# Nanobody substitutions against a heme utilization protein

The nanobody covers a largely β-strand surface of a heme utilization protein, where hydrophobic side chains lie among serines, threonines and glycines, with charged residues nearby. All structures and binding effects here come from computation, not experiment.

Target: MEATMIRQAAVVLAAVGSVMAAGMAQAASFDGNWSVLLTTSKGNCDKAYRFPVLVSGGRISYAGQSGATAQGGVNPSGQVSARFARGGDTLAASGRVKGDFGMGTWQSPTRECAGSWTAEKR

Starting nanobody: QVQLQESGGGLVQAGGSLRLSCKASGITLSKYIMTWYRQAPGKERELVALIRPGGGTFTVDSVKGRFTISRDNVQNTVYLEMNNLKPEDTAVYYCNAFDPSTKDLYWGQGTQVTVSS

Predicted complex (target, then binder):
Amino acid sequence: MEATMIRQAAVVLAAVGSVMAAGMAQAASFDGNWSVLLTTSKGNCDKAYRFPVLVSGGRISYAGQSGATAQGGVNPSGQVSARFARGGDTLAASGRVKGDFGMGTWQSPTRECAGSWTAEKR
Amino acid sequence: QVQLQESGGGLVQAGGSLRLSCKASGITLSKYIMTWYRQAPGKERELVALIRPGGGTFTVDSVKGRFTISRDNVQNTVYLEMNNLKPEDTAVYYCNAFDPSTKDLYWGQGTQVTVSS
């Protein structure tokens, strides 16, 4: 277990609203377990932090051990928009997935940090 | 139109060095996050190193101290300098480019690195 992991303790539950009825399996092409790596380019946050997420029906949820919550999703074209929360800290992420890989940027106004993220489907 | 072409792979003995190159055409790579990934036989593709538009870098722990990513904006090329190679580094190495503003994402075709003991 590592010092870097302790920063992911709290969870706030968030409800994801819309279900795209018909159409169906479009978001399912990105569904599955993903390993996400955050890397910091600005601020005093950890240089790197890795955690799991689950994508189901295009919706993103946090799948790690801590109480962090996630909301947002992946649309059928692979565009990613997500927000993560733990305790009083928040993080917004955006980017794109293509096939089994993703990349993007993140920022945390509450921690005054920012950086990039990569993701690999497991 | 956009192409990333990796080169510099090959067969090398353990302890040796290689320098991989990823030459870009159709984009100006200085505004991209450039990343090296690798995929060993039977394994999932994994991140190795990245370099950001501002020049900041990240390298995964398993190769830290041995691999260095760098960029040459005049040659429009990103490099991976690989030292003290180990058999575990045997993989196809892929170059990737991501534009944070447009979300455009490109892959190269890969170059094989084989490290023999």
């Amino acid at each position: 277990m590592e010092a870097t992991m302790i920063r992911q303790a709290a969870v706030v539950l968030a409800a994801v609203g819309s279900v795209m009825a018909a159409g169906m399996a479009q978001a399912a092409s990105f569904d599955g377990n993903w390993s996400v790596l955050l890397t910091t380019s600005k601020g005093n946050c950890d240089k790197a932090y890795r955690f799991p997420v689950l994508v189901s029906g295009g919706r993103i949820s946090y799948a790690g051990q801590s109480g962090a919550t996630a909301q947002g999703g992946v649309n059928p074209s692979g565009q990613v928009s997500a927000r993560f929360a733990r305790g009083g800290d928040t993080l917004a992420a955006s980017g794109r997935v293509k096939g089994d890989f993703g990349m993007g940027t993140w920022q945390s106004p509450t921690r005054e940090c920012a950086g990039s993220w990569t993701a690999e489907k497991r | 139109q956009v192409q990333l072409q990796e080169s510099g792979g090959g067969l090398v003995q353990a302890g040796g060095s290689l320098r991989l190159s990823c030459k870009a055409s159709g984009i100006t790579l200085s505004k991209y996050i450039m990343t090296w990934y690798r995929q060993a036989p039977g394994k999932e593709r994994e991140l190795v190193a990245l370099i950001r538009p501002g020049g900041g870098t990240f390298t995964v722990d398993s190769v830290k101290g041995r691999f260095t990513i760098s960029r040459d904006n005049v040659q429009n090329t990103v490099y991976l300098e690989m030292n003290n190679l180990k058999p575990e580094d045997t993989a196809v190495y892929y170059c990737n480019a991501f534009d944070p503003s447009t979300k455009d994402l490109y892959w190269g075709q890969g170059t094989q690195v084989t490290v023999s003991s």

Numbering runs sequentially along each chain rather than following an antibody scheme. Initially, CDR2 faces the target's Leu37, Thr39, Ser41 and Ser116, CDR3 lies along target residues 94–105, and the framework meets the target's Phe101 and Glu120. Each mutant is built on, and compared with, the best design so far.

## Lys103Arg

This CDR3 substitution ranks far worse. Lys103 rests against the target's Ser94 and Gly95. Arginine keeps the charge with a broader tip, but the mutant cannot be placed reliably, so contacts offer no explanation. Lysine stays.

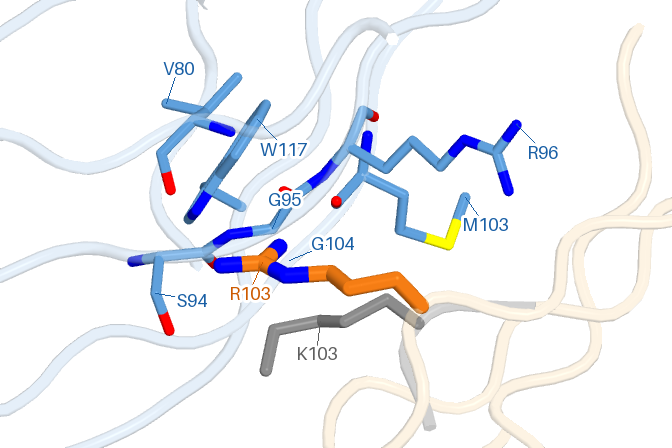
Lys103Arg, overlaid on the earlier design's pose, near target Ser94, Gly95 and Arg96, with the old side chain gray, the new orange and target residues blue. Each close-up shows one of several predicted models, with close polar atoms joined by dashes; the discussion ignores those that don't recur across predictions.

## Gly56Ser + Pro100Asp

The pair brings a predicted gain and is carried forward. In CDR3, Asp100 keeps proline's packing against the target's Thr105 and adds a hydrogen bond to it. In CDR2, Ser56 grazes the target's Ser41, where glycine had no steady contact. Either change could be responsible.

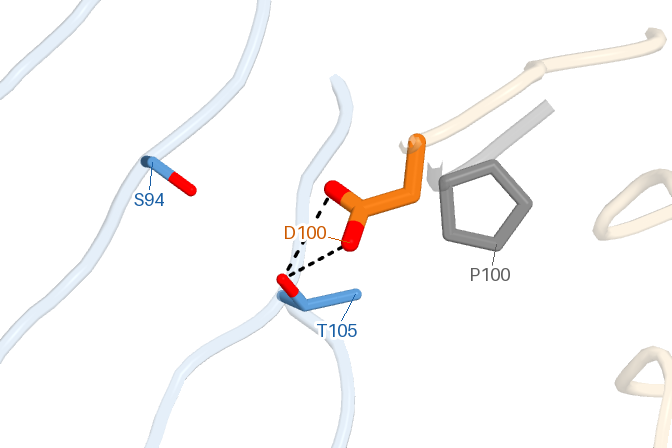
Pro100Asp beside target Ser94 and Thr105.

## Arg52Glu

Reversing this CDR2 charge ranks far better, and Glu52 is kept. Arginine hydrogen-bonds to the target's Thr39 and Ser116. Glutamate bonds instead to Ser41 and to both the side chain and backbone of Ser116. A carboxylate, which accepts hydrogen bonds, probably suits these groups better than arginine's donors.

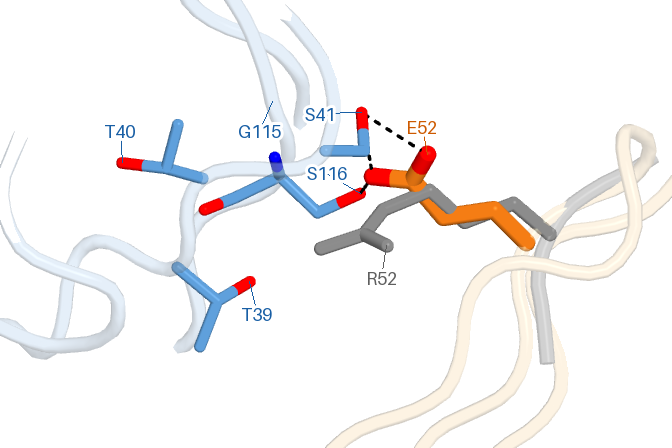
Arg52Glu among target Thr39, Ser41 and Ser116.

## Lys103Arg + Leu105Ser

Predicted binding is much weaker, and both CDR3 changes are dropped. Beforehand, Lys103 hydrogen-bonds to the target's Ser94, and the backbones of nanobody residues 103 and 105 bond to the target's Arg96 and Lys98. The mutant has no dependable pose. Arg103 was already costly alone, leaving serine's effect unknown.

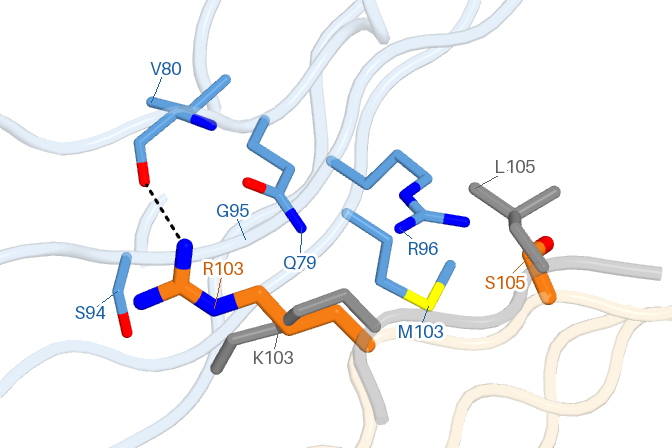
Lys103Arg + Leu105Ser near target Ser94, Gly95, Arg96 and Met103.

## Thr35Asn + Asp100Ser

This mutant ranks worse and is set aside. In CDR1, the more polar Asn35 only brushes the target's Met103, against which threonine packed. Ser100 loses aspartate's hydrogen bond to the target's Thr105. Both sites loosen, so the cost cannot be assigned.

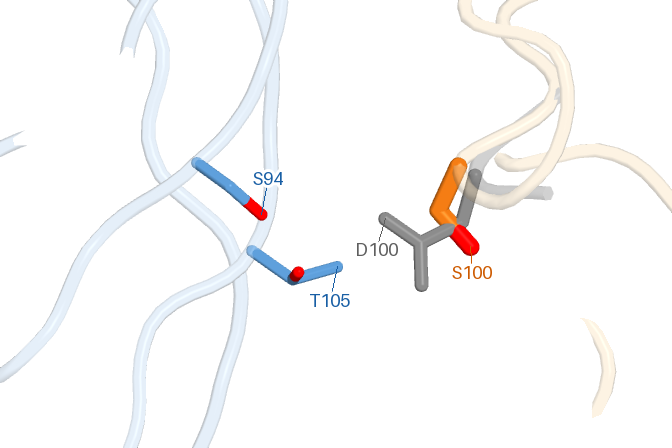
Asp100Ser beside target Ser94 and Thr105.

## Glu52Thr + Phe58Tyr

A large predicted loss rules out this CDR2 pair. Thr52 lacks glutamate's hydrogen bonds to the target's Ser41 and Ser116, while Tyr58 preserves phenylalanine's packing on the target's Leu37, Thr39 and Ala48. The contacts point toward position 52 without isolating it.

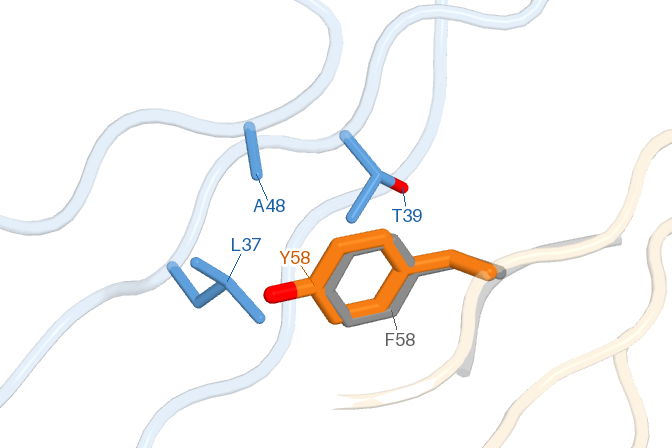
Phe58Tyr against target Leu37, Thr39 and Ala48.

## Leu50His + Phe58Met

These CDR2 substitutions rank far worse and are discarded. His50 trades leucine's packing on the target's Ser116 for hydrogen bonds to Thr39 and Ser116. Flexible Met58 misses the target's Ala48, and framework Tyr37 loses its bond to the target's Glu120. The new polar contacts apparently cannot offset these changes.

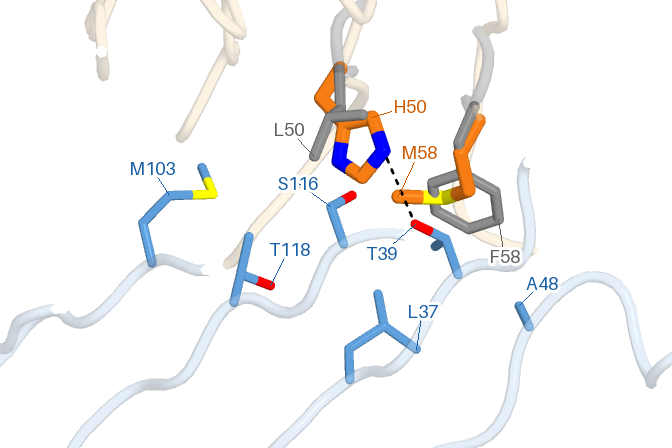
Leu50His + Phe58Met near target Leu37, Thr39, Ala48 and Ser116.

## Asp100Tyr + Leu105Trp

Predicted binding is far weaker, so neither is retained. Leu105 contributes a backbone hydrogen bond, and tryptophan adds broad packing across the target's Arg96–Lys98 and Phe101–Met103. However, Tyr100 has no hydrogen bond to the target's Thr105, and framework Tyr37 leaves the target's Glu120. The added bulk may disturb how the nanobody sits.

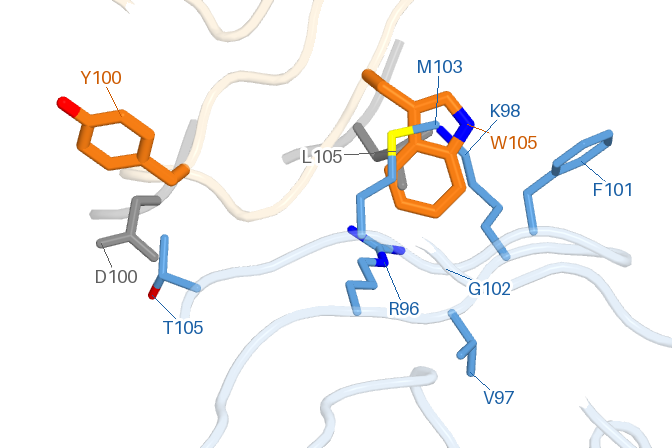
Asp100Tyr + Leu105Trp along target Arg96, Lys98, Phe101, Met103 and Thr105.

## Thr35Ile + Ser56Gly

The result is a large predicted loss, and the pair is dropped. Ile35 extends threonine's contact with the target's Met103 to Phe101 and Thr118, while Gly56 gives up serine's packing on the target's Ser41. The contacts do not clearly explain so steep a fall.

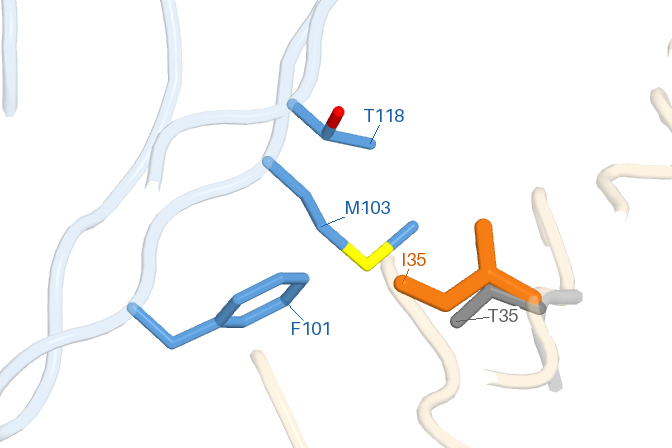
Thr35Ile near target Phe101, Met103 and Thr118.

## Glu52Thr

On its own, this substitution ranks far worse, so glutamate remains. Short, neutral threonine scarcely reaches the target's Ser116, and the hydrogen bonds to Ser41 and Ser116 disappear. This could account for the earlier loss alongside Phe58Tyr, whose own effect stays unknown.

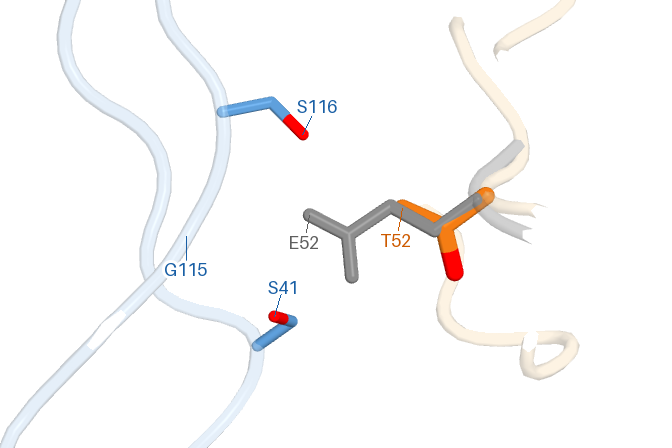
Glu52Thr facing target Ser41, Gly115 and Ser116.

## Asp100Pro + Leu105Phe

Predicted binding is essentially unchanged, and the best design so far stands. Phe105 spreads over the target's Arg96–Lys98 and Phe101–Met103, which leucine did not cover steadily, and neighboring Asp104 gains salt bridges to the target's Arg96 and Lys98. Pro100 forfeits the hydrogen bond to the target's Thr105. A gain and a loss may be canceling.

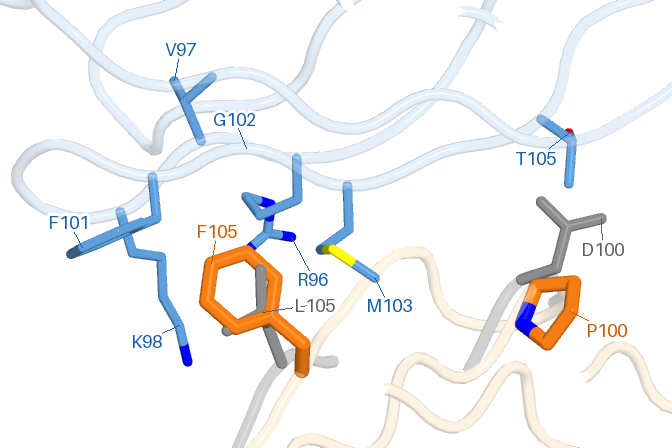
Asp100Pro + Leu105Phe along target Arg96, Lys98, Phe101, Met103 and Thr105.

## Phe98Tyr + Leu105Phe

This CDR3 pair ranks better and becomes the best design so far. Phe105 again makes the broad packing that leucine lacked, now with Asp100 in place, and Asp104 pairs with the target's Arg96. Tyr98 holds the target's Met103 and Gly104 but loses Gly95. The contacts suggest that Phe105 helps, though neither substitution is isolated.

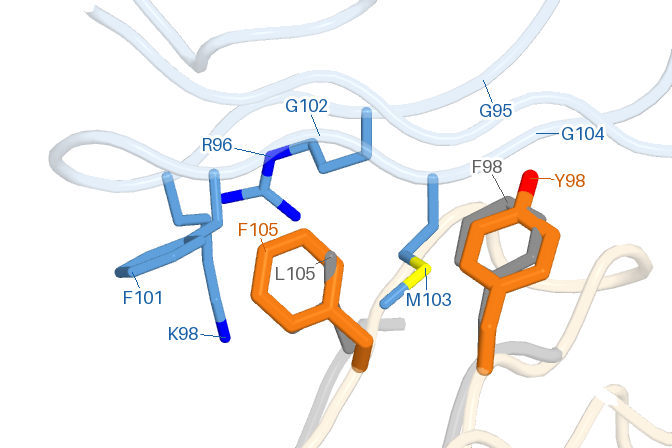
Phe98Tyr + Leu105Phe near target Gly95, Arg96, Lys98, Phe101, Met103 and Gly104.

## Glu52Asp

Shortening the acid leaves the ranking about level, and Glu52 stays. Aspartate keeps the hydrogen bond to the target's Ser41 but loses those to Ser116. Given threonine's result, a carboxylate reaching Ser41 seems to matter more than the Ser116 bonds.

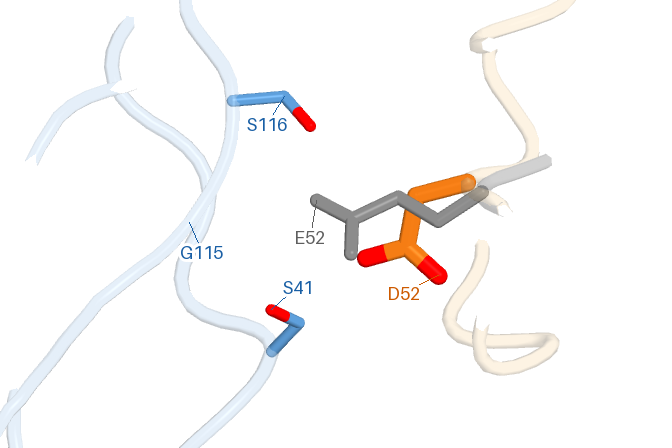
Glu52Asp facing target Ser41, Gly115 and Ser116.

## Leu50Ser + Tyr98Leu

The mutant ranks far worse and is not kept. Ser50 loses leucine's contact with the target's Ser116, and Leu98 keeps the target's Met103 but not Gly104. The nanobody shifts, taking Tyr37 off the target's Phe101 and Glu120. The larger side chains may help hold its position.

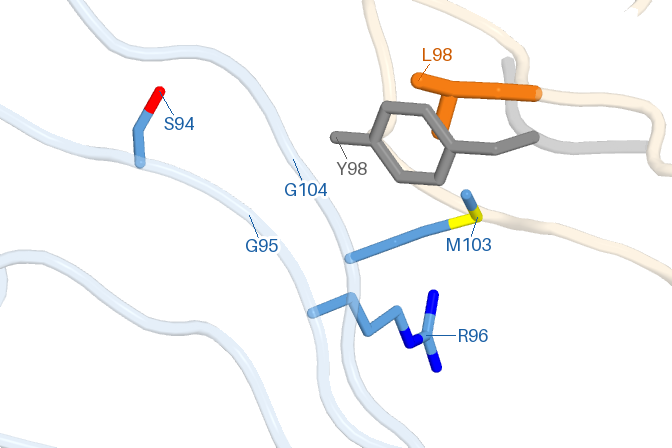
Tyr98Leu near target Gly95, Met103 and Gly104.

## Glu52Ser + Ser56Gly

Predicted binding weakens, and both are discarded. Ser52 makes only glancing contact with the target's Ser41 and Ser116, without glutamate's hydrogen bonds, and Gly56 also leaves Ser41. As with threonine, a small hydroxyl side chain appears unable to replace the acid, although Gly56 may share the cost.

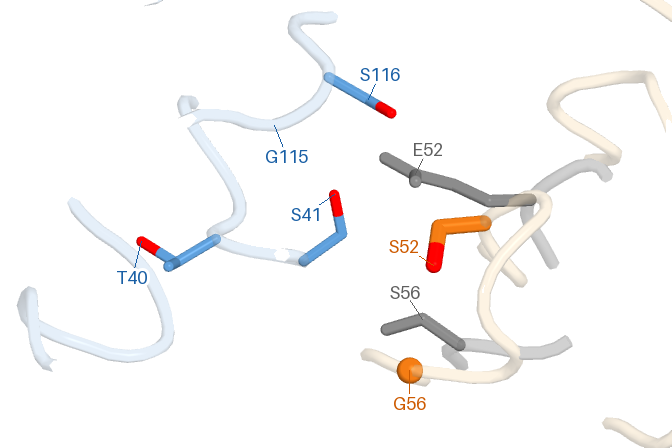
Glu52Ser + Ser56Gly near target Thr40, Ser41 and Ser116.

## Glu52Phe + Tyr98Phe

This combination gives a predicted loss and is left out. Phe52 lies across the target's Thr39–Ser41, Gly115 and Ser116 but cannot make glutamate's hydrogen bonds. Phe98 keeps tyrosine's contacts with the target's Met103 and Gly104. The likelier cause is a nonpolar ring covering polar groups.

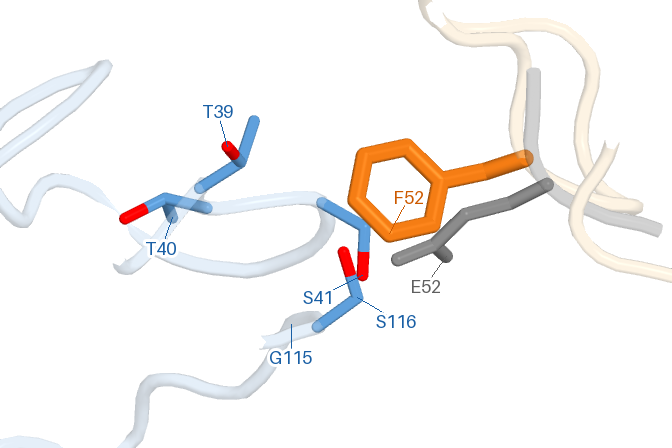
Glu52Phe against target Thr39, Thr40, Ser41, Gly115 and Ser116.

## The resulting design

The best design overall carries Arg52Glu + Gly56Ser + Phe98Tyr + Pro100Asp + Leu105Phe. It ranks far better than the start, and its interface is predicted with confidence.

Final nanobody: QVQLQESGGGLVQAGGSLRLSCKASGITLSKYIMTWYRQAPGKERELVALIEPGGSTFTVDSVKGRFTISRDNVQNTVYLEMNNLKPEDTAVYYCNAYDDSTKDFYWGQGTQVTVSS

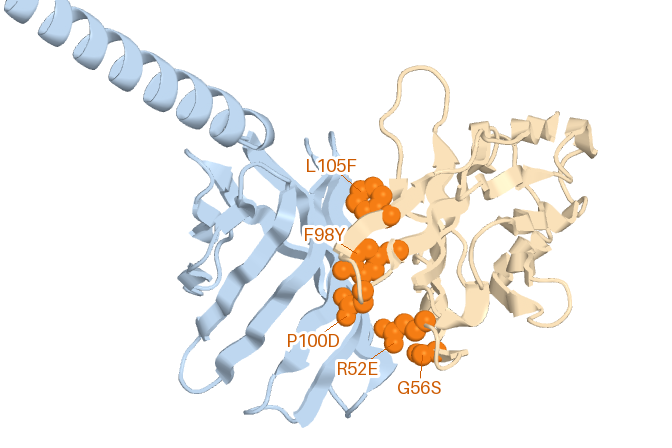
The final complex, with the target pale blue, the nanobody pale orange and side chains that differ from the start as orange spheres.

## What this target wants

The predictions most clearly favor an acid at nanobody position 52, glutamate or aspartate, facing the target's Ser41. Ser56 beside it and Asp100 at the target's Thr105 are supported as a pair. So are Tyr98 and Phe105, whose rings cover the target's Met103 and its surroundings.

The favored design also keeps Lys103 and Asp104 along the target's Ser94–Lys98 strand, Phe58 over the target's Leu37 and Ala48, and Leu50 against the target's Ser116. Framework Tyr37, Arg45 and Trp107 pack on the target's Phe101, and each mutant seen to lose the Tyr37 bond to the target's Glu120 ranks far worse.

The predictions disfavor arginine at nanobody position 103 and arginine or threonine at 52. Evidence against serine or phenylalanine at 52, replacing Thr35, Leu50 or Phe58, and combining Tyr100 with Trp105 comes only from paired substitutions. Wider packing alone does not ensure a predicted gain.